Designing a minibinder against Methanocella SecB

This site on the preprotein translocase subunit SecB from Methanocella posed a problem of mixed chemistry. Exposed strand edges offered backbone groups in need of hydrogen bond partners, while the side chains around them ranged from polar and charged to proline and aromatic rings. A binder had to cover the greasy parts without burying polar groups unpaired.

Target sequence: MIVGFAINKIESARHVSLEELPKYRNINVNYDINLRNLSAVKPPMGPDKVLRIEYSITINYFSPSIGFIRFEGFCDYAGGNIEKILKEWEGGRPDVAVQNEAANNVMARIIPLAMLISQSLCLPPATPLPVINFQKVEAEKDKFDQYHA

Starting 93-residue minibinder: GKKKKTVIVIEPNLLSIEKFRLSIDIFIIDEDDDEEEEKIIKKAEKRAKEREERGEGPLSVTVNPASLGPFGRRLLKSYKLGNIPVFVFLVLN

All structures and binding effects here were computed, and none was measured in an experiment.

Below, target residues are always labelled as such, and all others belong to the binder. In the starting model, the binder's second strand and the loop before it ran along target residues 25 to 35, while its third strand paired with target V131 and N133. Each mutant was made from the current lead, initially the starting design.

The first mutant combined L14D and F27H. L14, in the first strand, grazed target F134, and F27, in the second, rested on target N26. The pair was predicted to bind much more weakly. No reliable pose emerged, possibly because a charge at position 14 disturbed the binder's own packing.

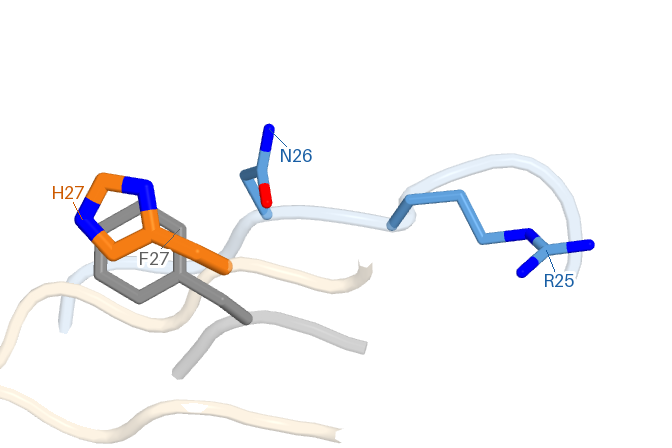
F27H beside target R25 and N26, with the old side chain gray, the new one orange and target residues blue. Here and below, any dashes link polar atoms that lie close in one sampled model; only those that persist from model to model count as bonds in the text.

Next came S23E, F27I and S60D. S23 hydrogen bonded to target N28 and N30, F27 touched target N26, and the S60 backbone paired with target N133. The modelled interface deteriorated sharply, leaving no dependable placement. Two new carboxylates on the pairing strands may have been costly to strip of water.

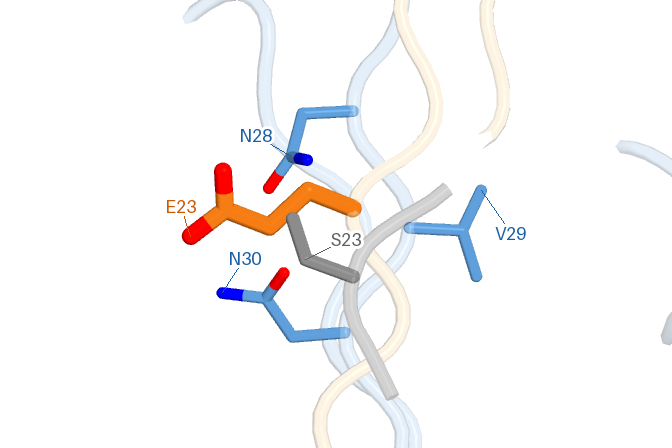
S23E with target N28, V29 and N30.

R21F and L22N changed the middle of the second strand, where R21 formed a salt bridge with target D32 and L22 lay against target P130. This was computed to be highly unfavorable. The new contacts were uncertain, but removing a charge pair and a hydrophobic contact together was a plausible cause.

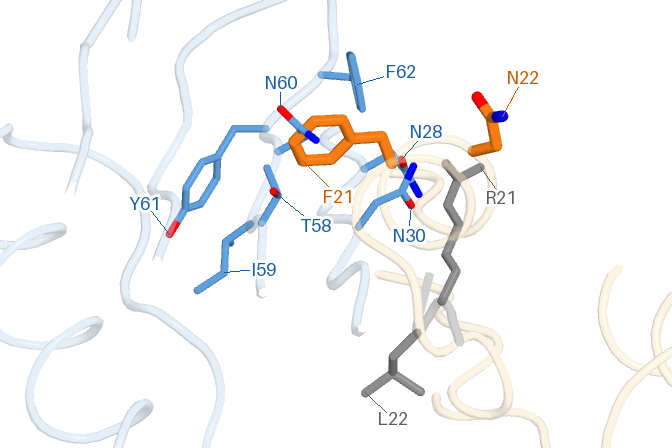
R21F and L22N with target N28, N30 and T58 through F62.

E18D, L59V and L68M involved three separate regions. Loop residue E18 contacted target L35 and R36, third-strand L59 met target F134, and L68, in the second helix, sat on target P128. The set was predicted to be strongly deleterious. It gave no trustworthy pose to explain why such conservative mutations cost so much.

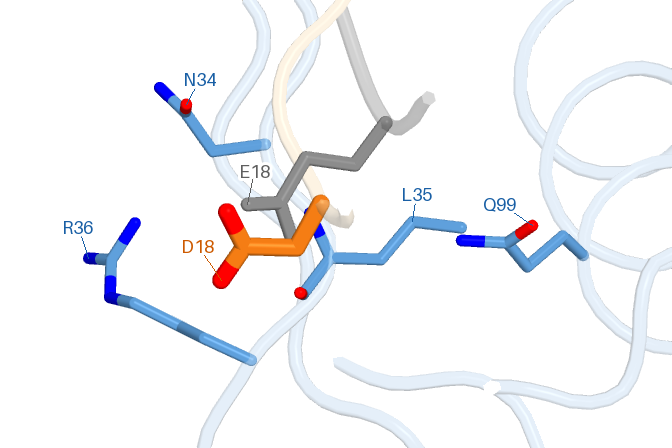
E18D with target N34, L35, R36 and Q99.

Another mutant paired E18I, beside target R36, with F20L, whose original ring nestled among target I33, I132 and F134. Predicted binding was far weaker. The complex was poorly defined, and the smaller leucine may have underfilled that hydrophobic cluster.

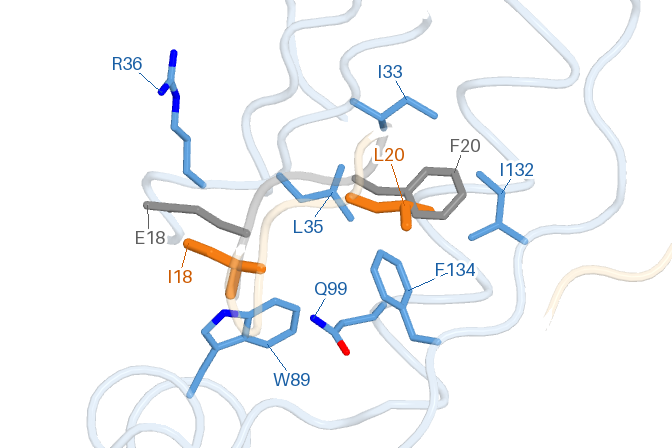
F20L and E18I with target I33, L35, R36, I132 and F134.

L14F and L68H put rings in place of the leucines near target F134 and P128, respectively. The computed effect was very unfavorable, with no settled binding mode. Histidine may have been too polar for the proline surface, or phenylalanine too bulky for the first strand.

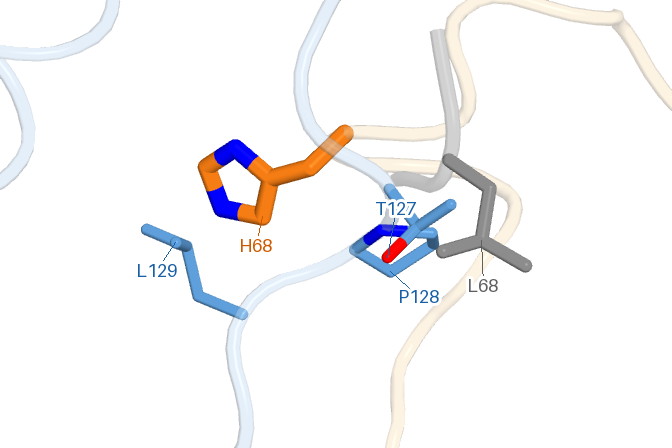
L68H with target T127, P128 and L129.

At the end of the second strand, F27S and I28Y replaced a residue leaning on target N26 and one paired by its backbone to target R25. The mutant was predicted to bind far more weakly and could not be placed reliably. Losing two good strand formers, with serine replacing one, may have loosened this end.

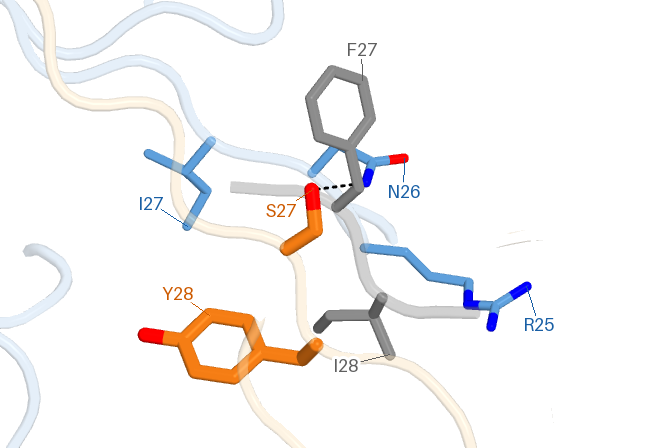
I28Y and F27S with target R25, N26 and I27.

E18D, L22I and I24Q were then tried together. E18 touched target R36, L22 touched target P130, and I24 lay against target Y31 and T127. The modelled interface improved, and this became the current lead. All three positions kept their backbone pairing. D18 added a hydrogen bond to target W89, I22 reached target I132, and Q24 hydrogen bonded to target T127 while losing its packing against target Y31. Elsewhere, F20 gained target A103 and P58 paired with target Q135, although K19 lost target D32 and S23 lost target N28. Branched isoleucine probably suited the strand, and glutamine could satisfy the threonine hydroxyl, but no single mutation could be credited.

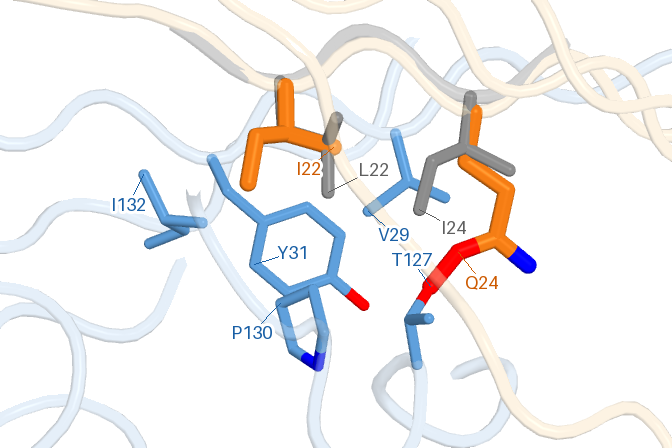
I24Q and L22I with target V29, Y31, T127, P130 and I132.

I22L reversed one of those mutations and came with P58L. I22 contacted target P130 and I132, while loop residue P58 contacted target Q135 and V137. The combination was predicted to be severely deleterious. With no credible pose, a poorer fit at 22 and a floppier loop both remained possible.

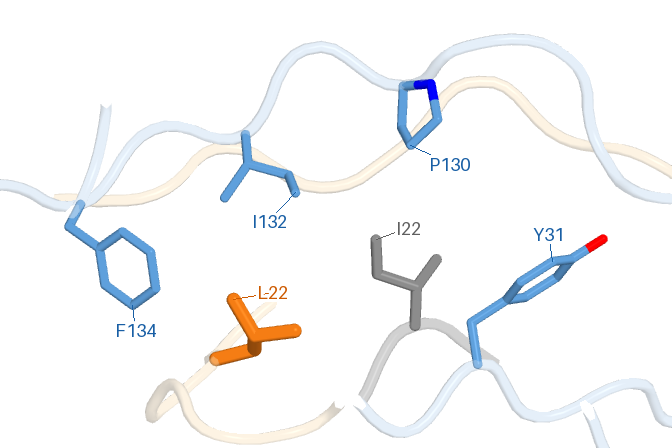
I22L with target Y31, P130, I132 and F134.

P58L appeared again with I28K and F71H. The backbones of P58 and I28 paired with target Q135 and R25, and loop residue F71 covered target M115 and P125. The modelled interface deteriorated greatly. L58 kept the proline's contacts, but K28 lost its pairing and only brushed target N26, H71 found no stable partner, and Q24 shifted its hydrogen bond to the backbone of target T127. This suggested that the damage lay mainly at 28 and 71.

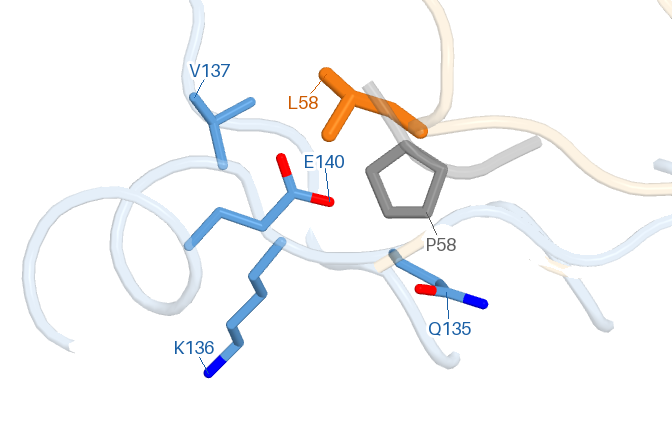
P58L with target Q135, K136, V137 and E140.

In the third strand, L59R and S60A altered the residues meeting target F134 and N133. Binding was predicted to be much weaker. The binder shifted, neither new residue held a lasting target contact, and P58 lost its pairing with target Q135. A charged arginine and a weaker strand former probably helped peel this strand away.

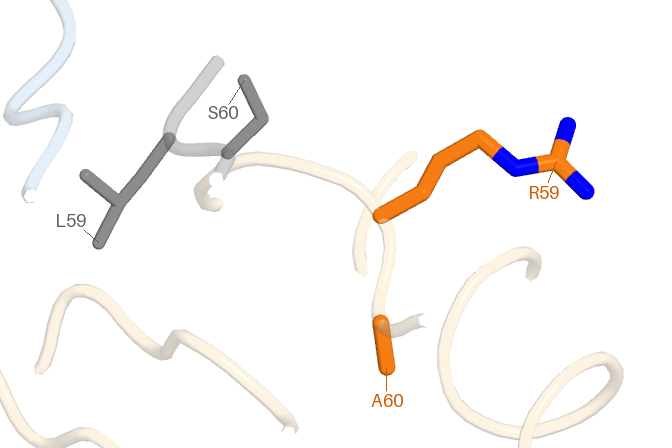
S60A and L59R on the binder.

F20L and R21M exchanged the ring in the target's hydrophobic cluster and the arginine bridging to target D32. Together they were computed to be very unfavorable. No clear pose resulted, though methionine could not have kept the salt bridge, and leucine offered less surface.

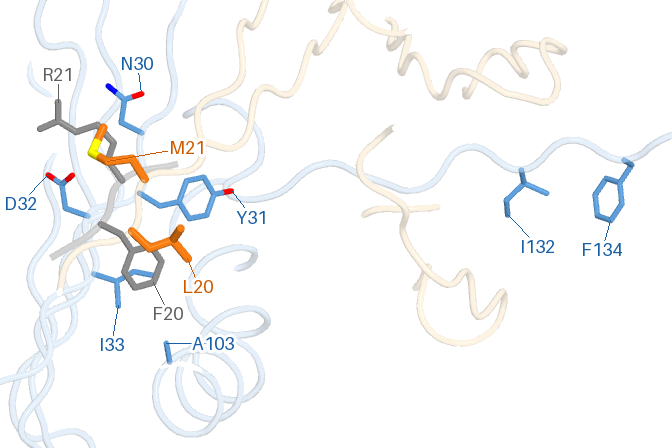
F20L and R21M with target N30, D32, I33, A103, I132 and F134.

S23Y and L68I changed the serine bonded to target N30 and the leucine on target P128. This mutant was predicted to bind much more weakly, and its placement was unresolved. Tyrosine may have been too large for the serine's niche, and isoleucine generally suits helices less well than leucine.

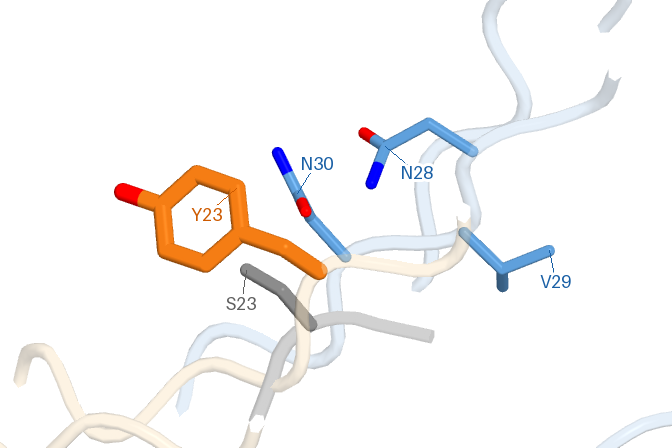
S23Y with target N28, V29 and N30.

I22L and Q24I restored the starting residues at positions contacting target I132 and T127, leaving only E18D. The reversal was predicted to be strongly deleterious. Although it yielded no reliable contacts, it indicated that E18D alone could not explain the earlier gain, which needed I22, Q24 or both.

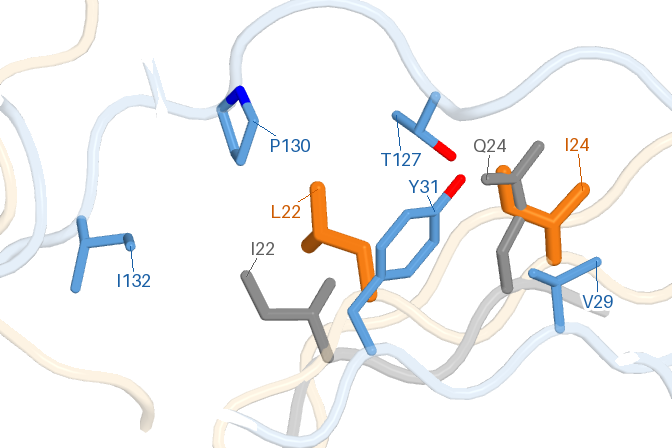
Q24I and I22L with target V29, Y31, T127, P130 and I132.

R21Q, S23L and F27Y ran along one face of the second strand, opposite target D32, N30 and N26. The modelled interface deteriorated badly, with no convincing arrangement. That polar stretch of the target probably missed the arginine's charge, the serine's hydroxyl or both.

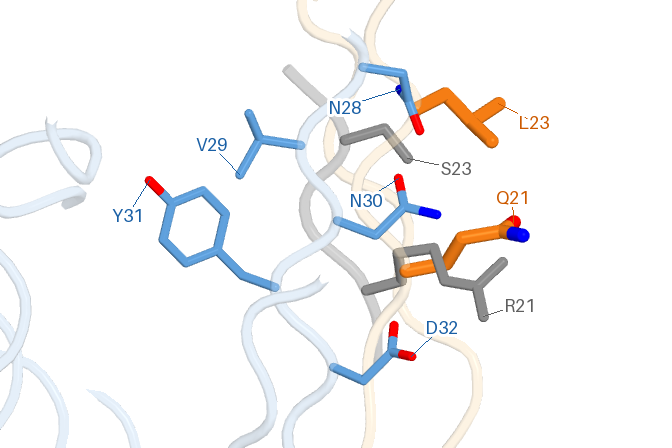
R21Q and S23L with target N28 through D32.

D18I, L59T and V61I replaced the aspartate bonded to target W89 and the third-strand residues touching target F134 and I132. The result was computed to be highly unfavorable. The geometry was too uncertain to show why, but threonine would be expected to cover a phenyl ring less well than leucine.

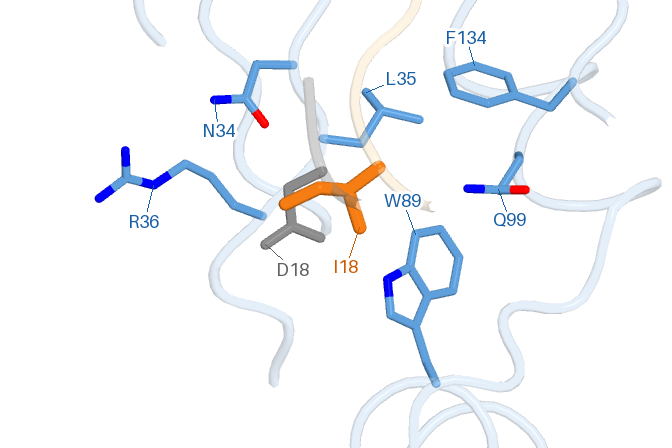
D18I with target L35, R36, W89 and Q99.

F20M, I28Q and L59I changed two residues resting on target F134, plus the strand end paired with target R25. Far weaker binding was predicted, without a well-defined complex. Hydrophobicity alone may not have sufficed at 20 and 59, although I28Q could also have been responsible.

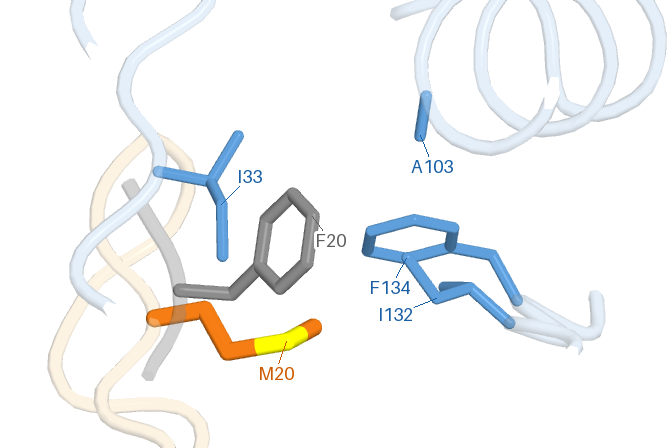
F20M with target I33, A103, I132 and F134.

D18G and L68F changed the loop aspartate contacting target R36 and W89 and the helix leucine on target P128. The mutant was predicted to bind more tightly and became the current lead. G18 gave up both of those contacts but kept its backbone pairing with target L35. F68 spanned target T127 and P128, and I26 gained a backbone hydrogen bond to target N26. The broad ring probably suited the proline surface, and glycine may have relaxed the loop, but their effects were not separated.

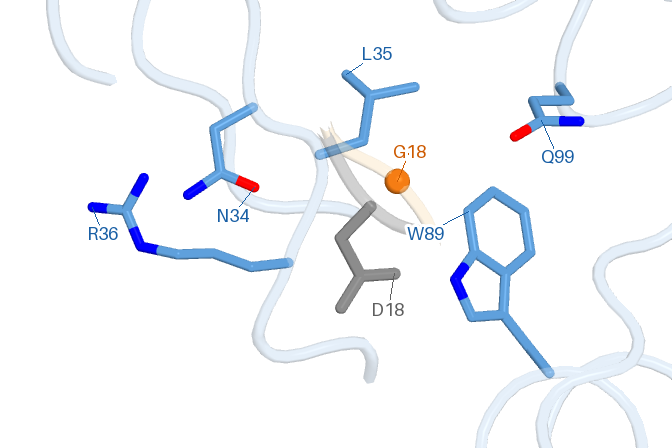
D18G with target N34, L35, R36, W89 and Q99.

That mutant was the best design overall. It carried E18G, L22I, I24Q and L68F relative to the start and was predicted to bind much more tightly, with a confidently modelled interface.

Final sequence: GKKKKTVIVIEPNLLSIGKFRISQDIFIIDEDDDEEEEKIIKKAEKRAKEREERGEGPLSVTVNPASFGPFGRRLLKSYKLGNIPVFVFLVLN

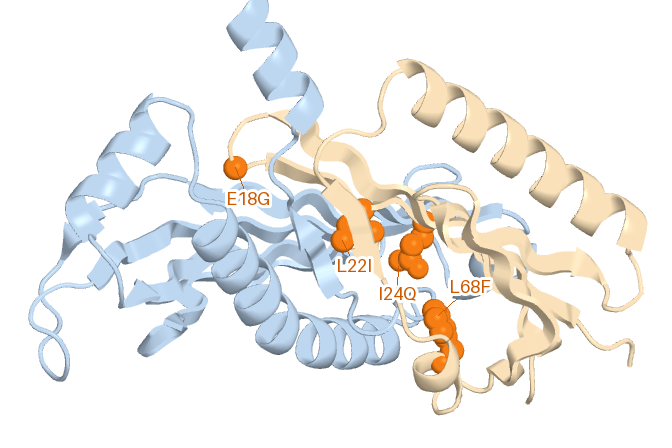
The final complex, with the target pale blue, the binder pale orange and side chains that differ from the start as orange spheres.

For this target, the predictions favored backbone pairing along two edges, through the even-numbered binder positions from 18 to 28 and from 58 to 62. Hydrophobic contact came from F20 among target I33, A103, I132 and F134, branched I22 on target P130 and I132, L59 on target F134, and aromatic F68 and F71 around target P128. The preferred polar partners were a positive R21 for target D32, a small S23 for target N30 and the Q24 amide for target T127. Position 18 needed no side chain.

Because mutations came in groups, the warnings were less specific. The predictions disfavored mutants that replaced the rings at 20, 27 or 71, removed the charge at 21, enlarged 23, or exchanged I28, P58 or L59, even when the substitute was another hydrophobic residue.